Side-chain changes in a minibinder against Hyperthermus butylicus QueE

The starting design was a helical minibinder of 99 residues that lay against 7-carboxy-7-deazaguanine synthase (QueE) from Hyperthermus butylicus, mainly through its first two helices. All structures and binding outcomes here were computed, and none came from an assay.

Target sequence: MSRSARRKTSALNTVLRVVEVFASIQGEGPFTGTYSVFVRLAGCNLRCPFCDTRYAWSLEAGKPLGVEELVEEIARYEPSLVVITGGEPLLQRHPLNSLVEGLESLGLRVQLETNGILPAPARDEQLWRVYHVVSPKDVPVRVPGAKLHPSWVDYARATGRAWFKFLVANEQHVREVAEYVAKLGIPRSRVYIMPLTPEKLDMKELLELHSRIASLAVKWRLNFSPRLHLLVQLP

Starting binder: SEFLRLAKIYQRAAEAALRKGDYEKAVYYLYLVAELALEKGDLELAIEYLEKAAEIAQRANLRELEARVYELLARVYEALGDKEKAEEYRRKAEEIREG

Predicted starting complex, target first:
Amino acid sequence: MSRSARRKTSALNTVLRVVEVFASIQGEGPFTGTYSVFVRLAGCNLRCPFCDTRYAWSLEAGKPLGVEELVEEIARYEPSLVVITGGEPLLQRHPLNSLVEGLESLGLRVQLETNGILPAPARDEQLWRVYHVVSPKDVPVRVPGAKLHPSWVDYARATGRAWFKFLVANEQHVREVAEYVAKLGIPRSRVYIMPLTPEKLDMKELLELHSRIASLAVKWRLNFSPRLHLLVQLP
Amino acid sequence: SEFLRLAKIYQRAAEAALRKGDYEKAVYYLYLVAELALEKGDLELAIEYLEKAAEIAQRANLRELEARVYELLARVYEALGDKEKAEEYRRKAEEIREG
Repeated sequence: MSRSARRKTSALNTVLRVVEVFASIQGEGPFTGTYSVFVRLAGCNLRCPFCDTRYAWSLEAGKPLGVEELVEEIARYEPSLVVITGGEPLLQRHPLNSLVEGLESLGLRVQLETNGILPAPARDEQLWRVYHVVSPKDVPVRVPGAKLHPSWVDYARATGRAWFKFLVANEQHVREVAEYVAKLGIPRSRVYIMPLTPEKLDMKELLELHSRIASLAVKWRLNFSPRLHLLVQLP
Repeated sequence: SEFLRLAKIYQRAAEAALRKGDYEKAVYYLYLVAELALEKGDLELAIEYLEKAAEIAQRANLRELEARVYELLARVYEALGDKEKAEEYRRKAEEIREG
């Protein structure tokens, strides 16, 4: 394929398949509590049994939106943070880099959420400059095919812009996370454990689960991630 | 107790998943109940939930989860000192992963 033909194909790929755009708070990870606009991209390379966004699994669930149009829509919310999530956003890597460029040109701070199966950003990508919360699904929850790409550890070390967030349900899971991150050389300051939260818990149940996992975080000297949006009943 | 409250959360989640016909989620949550039981040394309760999870996984043709259930059953029987059953379940899990 000639260079000219590649550029025409790339121009046709400036569209993102978007499931939803909405304002809320970032309820998880290092930016918990931040006024955010969420951009949920369609498509996922996993089928986690505990996924609470199954409606985003198929690319057909997303509506095609031009990157420039999407940047304008996001900007109207005046967000403190733009959270790009999905499915798995890196399945739409090329137009995603264009979106990041547009958002950063407006001075908007961007955070990506990824399951880490696809490689970390290269130095020449716009995604290199944004924040990433990587949620591996191989340990402790052991979703088939969910192997963390080793480049994420290198990226985190080189940039300081990646954190690792793990779903856990019990102390054995926390032990497995501790062993996993130690083996990979991920410092505890970059590691979050978060409660594996079933759907439709009442407030008492939700607080009980948060309390247990938070106590384990303190015991194991790991960071705790709430699911704050659930506690405060926001999307 | 804290164990009982956490176990009830995941047990109720499994029951809700079964009512919706989401057998994969149901098996996964029953597996989590069994992990909690094993953590507290309640081996009989762990077996009870794992046998239920195995039955559902088998009927719903959930091969990966069925293998995982057998692997945990093997760990529970190892903790009981029943090496013969522990090995039997390890082989059952391996057969699924190889087939």

On binder helix 1, L6, I9, Y10 and A13 covered a largely nonpolar patch that included target A169, P198, L201 and L209. Around them, binder E2, R5, R12 and K20 formed salt bridges with target R212, E208, E205 and E199, respectively. Helix 2 set Y28, Y29 and L32 against target P49, F50, A169, L196 and P198, while helix 4 reached the target loop from V141 to P144. Each variant was built on the working design, meaning the best one so far, and compared with it.

A16R+L36F left predicted affinity about the same. On helix 1, A16 had made no lasting contact, whereas arginine reached far enough to hydrogen-bond to the backbone of target E199. On helix 2, phenylalanine rested against target N170, which leucine had only grazed. The extra contacts brought no net benefit, so the starting design stayed.

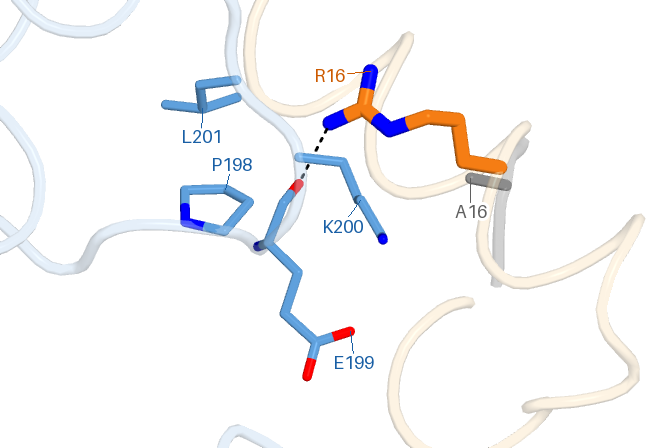
A16R beside target P198, E199, K200 and L201, with the old side chain in gray, the new one in orange and target residues in blue. The close-ups each come from a single predicted structure, whose polar contacts are dashed; the text goes by what most predictions agree on, which may be fewer bonds.

With A16R+E71Q, predicted affinity rose slightly. R16 again bonded to the backbone of target E199 and this time also lay against K200. Binder position 71, on helix 4, had no steady contact as either residue. The arginine's hold on the target loop is a plausible contributor, though it had not been enough alongside L36F. Both changes entered the working design.

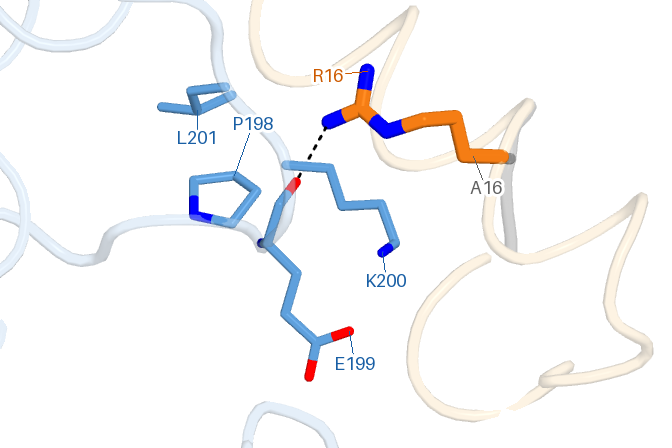
A16R with the target loop from P198 to L201.

Predicted affinity fell with E35D+Q71E, and the pair was dropped. Binder E35, on helix 2, had hydrogen-bonded to target N170 and H173 while leaning on the histidine. Aspartate, one methylene shorter, kept the bonds but lost that packing. Since position 71 still had no partner on the target, the shortened side chain at 35 was the likelier cause.

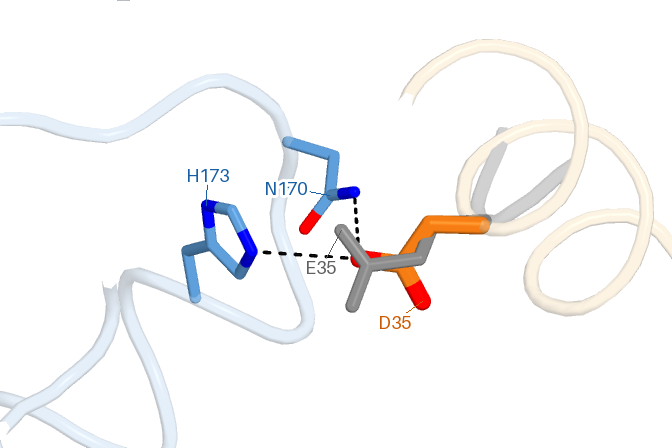
E35D with target N170 and H173.

F3Y+Q71E gave a slight rise in predicted affinity. Neither position engaged the target steadily before or after, so the contacts offer no explanation. The result did show that Q71E could be tolerated, which pointed further toward E35D in the previous loss. The working design now differed from the start by F3Y+A16R.

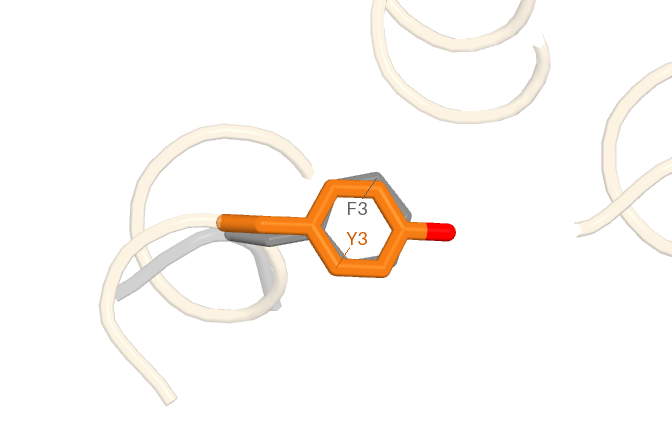
F3Y, with no target residue near enough to draw.

Y3M alone made no appreciable difference to predicted affinity. Methionine, near the beginning of helix 1, just brushed target R212, where tyrosine had made no steady contact. So light a touch apparently counted for little, and Y3 remained.

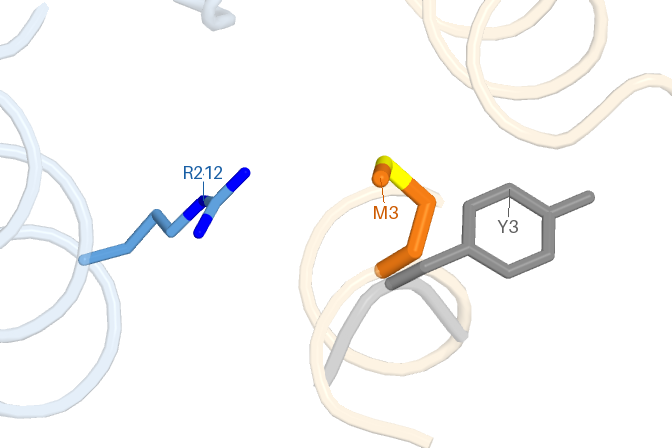
Y3M with target R212.

Predicted affinity also held level for Y3F+R63E, which was not kept. Neither binder position had a regular partner on the target in either form. Even reversing a charge on helix 4 seemed to matter little at a site outside the interface.

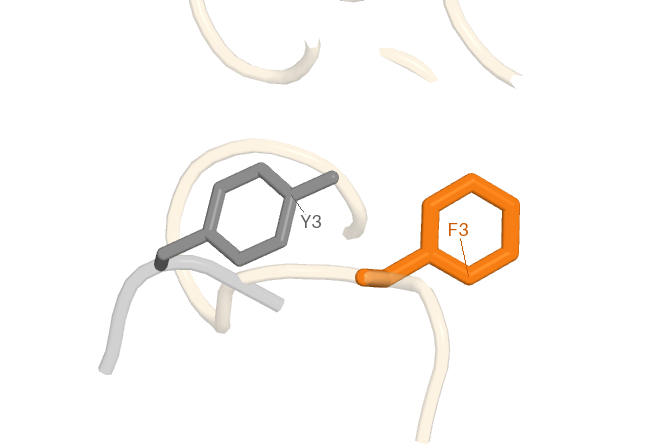
Y3F, with the old binder overlaid on the new pose and no target residue close enough to show.

For Y3F+K20R, predicted affinity fell slightly. In the working design, binder K20 only skimmed target E199, and arginine made a salt bridge there, while position 3 stayed out of contact. Binder K25 gained contacts with target C51 and E199, but binder D22 also ended up near E199. Repulsion between those two acids may have outweighed the gains. The variant was set aside.

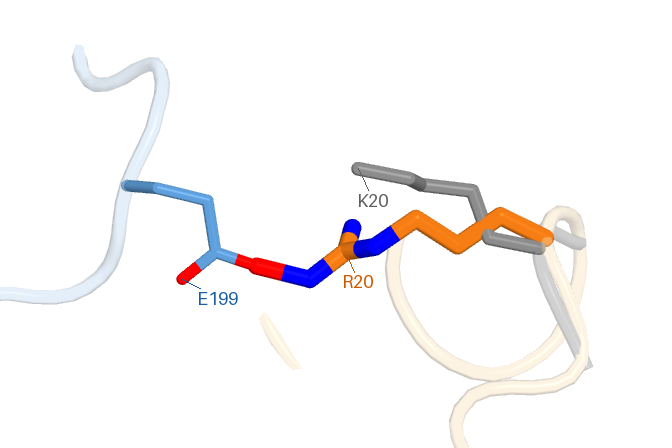
K20R with target E199.

Y3F+R5K produced no clear shift in predicted affinity and was not adopted. Lysine preserved the packing of binder R5 against target E208 but lost the salt bridge, and position 3 again made no contact. That ion pair may have been worth little, as is common where water competes for the charges.

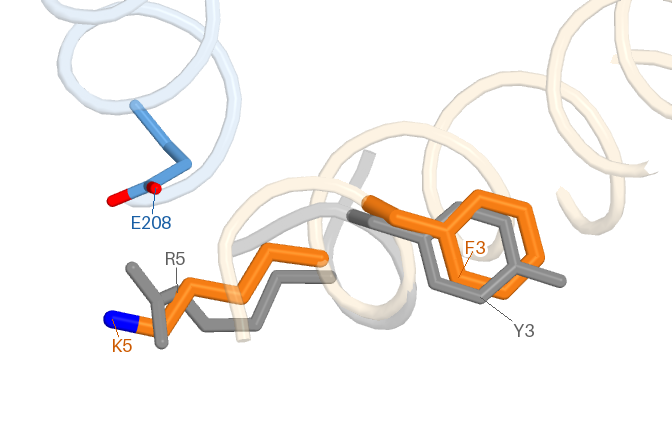
R5K and Y3F, with target E208.

Predicted affinity rose slightly with Y3F+L32I. On helix 2, isoleucine sat against target A169 and L196 just as leucine had, and F3 stayed clear of the target. Binder Y10 gained packing with target L209, as did binder E35 with H173, while binder K25 lost its packing with F50 and R54. Isoleucine branches closer to the backbone and may have subtly reseated the helices, although it was not tested alone. The working design became the start plus A16R+L32I.

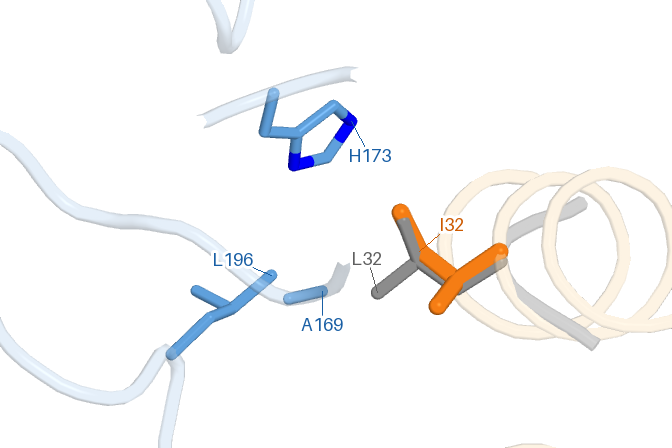
L32I among target A169, H173 and L196.

I9V+I32L lowered predicted affinity and was discarded. Binder I9 had spanned target L201, E205 and E208, and the smaller valine no longer reached E208. Leucine at 32 kept the same partners as isoleucine. Poorer filling beneath helix 1 is a reasonable explanation, but the reversal at 32 may have shared in the loss.

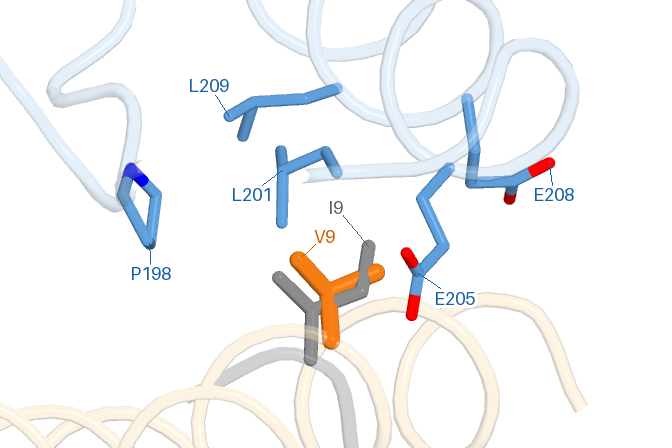
I9V with target P198, L201, E205, E208 and L209.

A slight fall in predicted affinity followed K8E+L18E+I32L. Neither new glutamate on helix 1 contacted the target, nor had the residues they replaced, and position 32 kept its partners. Elsewhere, salt bridges to target E208 and R212 disappeared while others formed with E199 and R54, and binder Y10 lost target L209. The added negative charge may have been unwelcome near an acidic target surface, but its effect could not be separated from I32L. The working design stood.

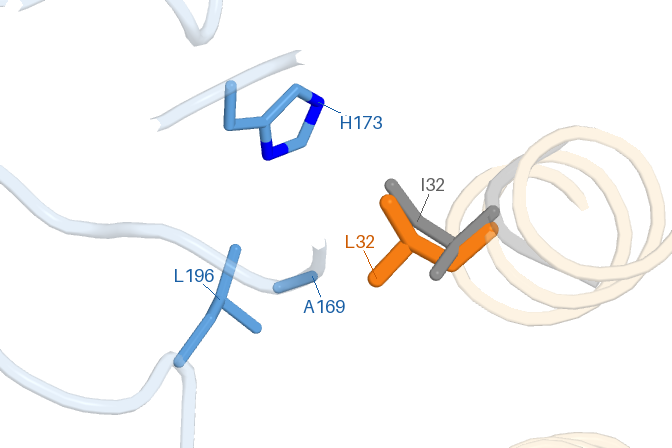
I32L with target A169, H173 and L196.

With I32L+R68Y, predicted affinity again fell slightly, and neither change was kept. Binder R68, on helix 4, had hydrogen-bonded to the backbone of target V141 while lying against the similarly charged R142. Tyrosine removed that pairing of positive charges, retained the packing and bonded to the backbone of R142 instead. Those contacts looked reasonable, so the loss may have come from I32L, which once more coincided with binder Y10 leaving target L209.

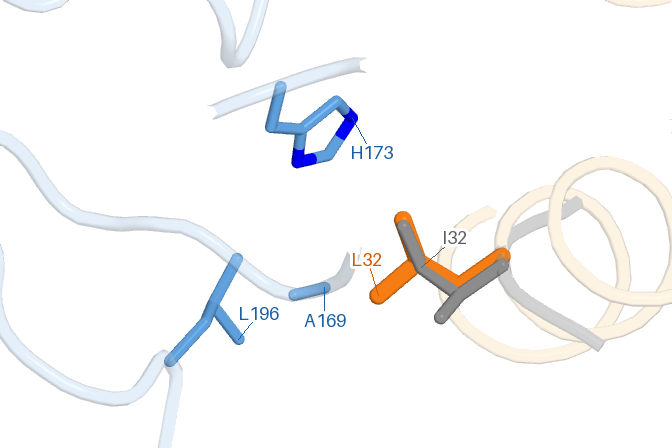
I32L beside target A169, H173 and L196.

E24D+R68L raised predicted affinity. At the beginning of helix 2, aspartate kept glutamate's contact with target P49 and took over the salt bridge to R54 from binder D22. Leucine at 68 gave up the backbone bond to target V141 but offered R142 an uncharged surface to rest on. R142 also gained a salt bridge with binder E35, although binder R75 now sat near it. Better charge pairing around R142 may have helped, but the tyrosine variant had shown that removing the charge at 68 did not guarantee a gain. Both changes were carried forward.

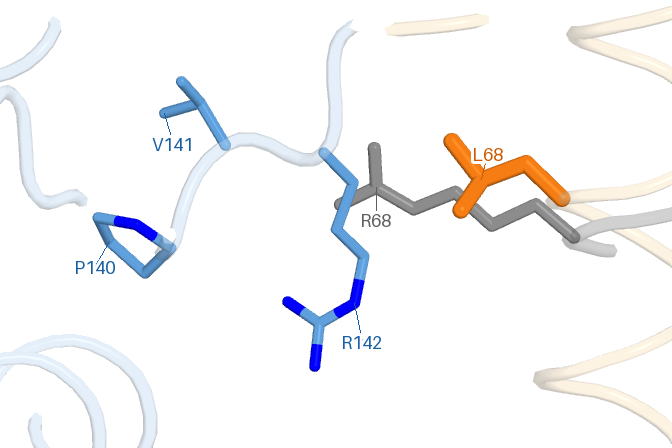
R68L with target P140, V141 and R142.

Predicted affinity was essentially unchanged by F3M+D24E+I32L, so the working design stayed. M3 made no steady contact, L32 still met target A169 and L196, and glutamate at 24 reached both P49 and R54 as aspartate had. Because this variant held its level without D24, L68 looked like the larger contributor to the preceding gain. Any advantage of isoleucine at 32 appeared small or dependent on its surroundings.

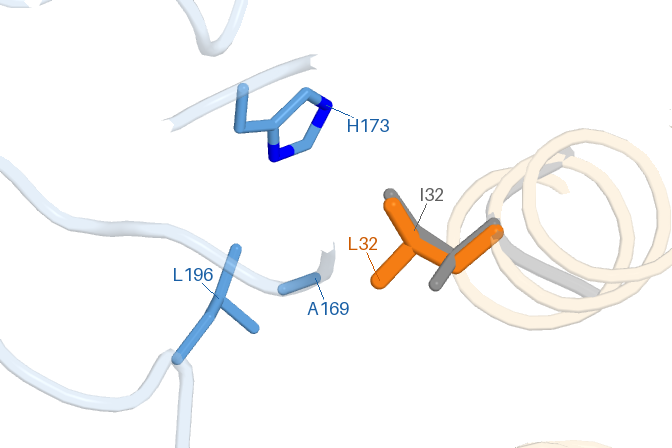
I32L and target residues A169, H173 and L196.

Y29Q+L65W brought a fall in predicted affinity and was not retained. On helix 4, tryptophan spread over target P49, V143 and P144, where leucine had hardly reached P49. On helix 2, however, glutamine gave up most of the contact between Y29 and target P198. Binder L6 also lost target L209, and binder Y10 and I32 lost their packing with L196. Aromatic rings stack well on proline, so losing the tyrosine may have weakened the central patch, or the bulky tryptophan may have tilted the binder away from it.

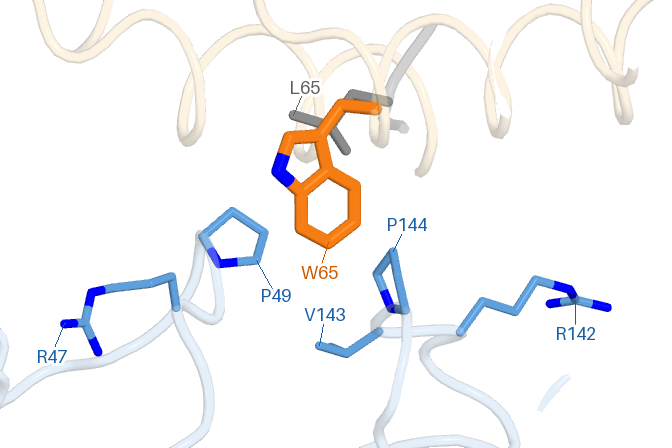
L65W with target R47, P49, R142, V143 and P144.

K20R+I32L+E71D left predicted affinity roughly where it was and was not taken up. Here binder K20 had a salt bridge with target E199 that arginine failed to keep, the reverse of the earlier K20R variant. Position 32 retained its partners, position 71 still had none, and binder Y10 lost its packing with target L196. Across the two K20R variants, that salt bridge was a poor guide to the outcome.

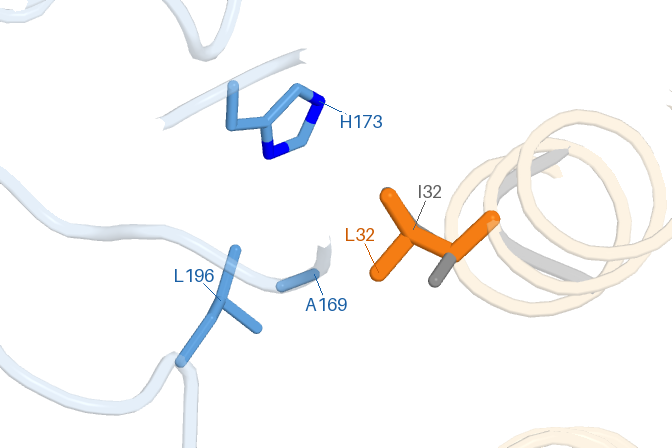
I32L shown with target A169, H173 and L196.

The best design overall was the start plus A16R+E24D+L32I+R68L. Its predicted affinity was far higher than that of the starting design, and its interface was modelled with confidence.

Final binder: SEFLRLAKIYQRAAERALRKGDYDKAVYYLYIVAELALEKGDLELAIEYLEKAAEIAQRANLRELEALVYELLARVYEALGDKEKAEEYRRKAEEIREG

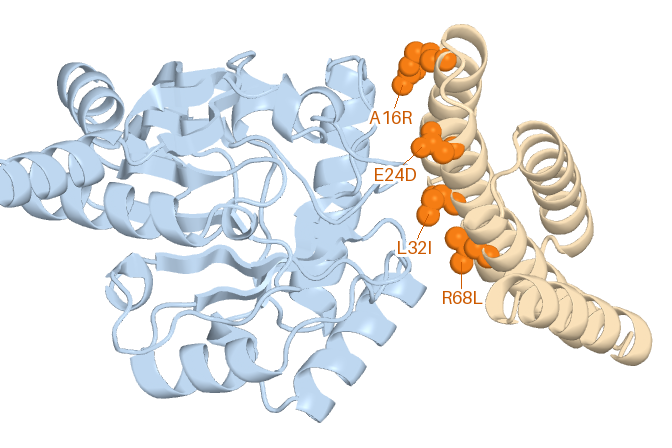
The whole final complex, with the target in pale blue, the binder in pale orange and side chains that differ from the start as orange spheres.

For this target, the predictions favored a well-filled nonpolar center, with binder L6, I9, Y10, A13, Y29 and I32 covering target A169, L196, P198, L201 and L209, and binder Y28 on P49 and F50. Within it, they supported keeping isoleucine at 9 and an aromatic ring at 29, with at most a mild preference for isoleucine over leucine at 32. Around it, the favored design had arginine at 16 reaching the backbone of target E199, an acid at 24 near R54 (either seemed to serve), a full-length glutamate at 35 for N170, H173 and R142, and an uncharged leucine at 68 against R142.

The predictions argued against shortening binder residues 9 or 35, trading central packing for bulk on helix 4, and possibly adding acids to helix 1. Most of these preferences were inferred from changes made together. Throughout, an extra contact or salt bridge was not a reliable sign of higher predicted affinity, so each change is best judged along with what happens to the packing around it.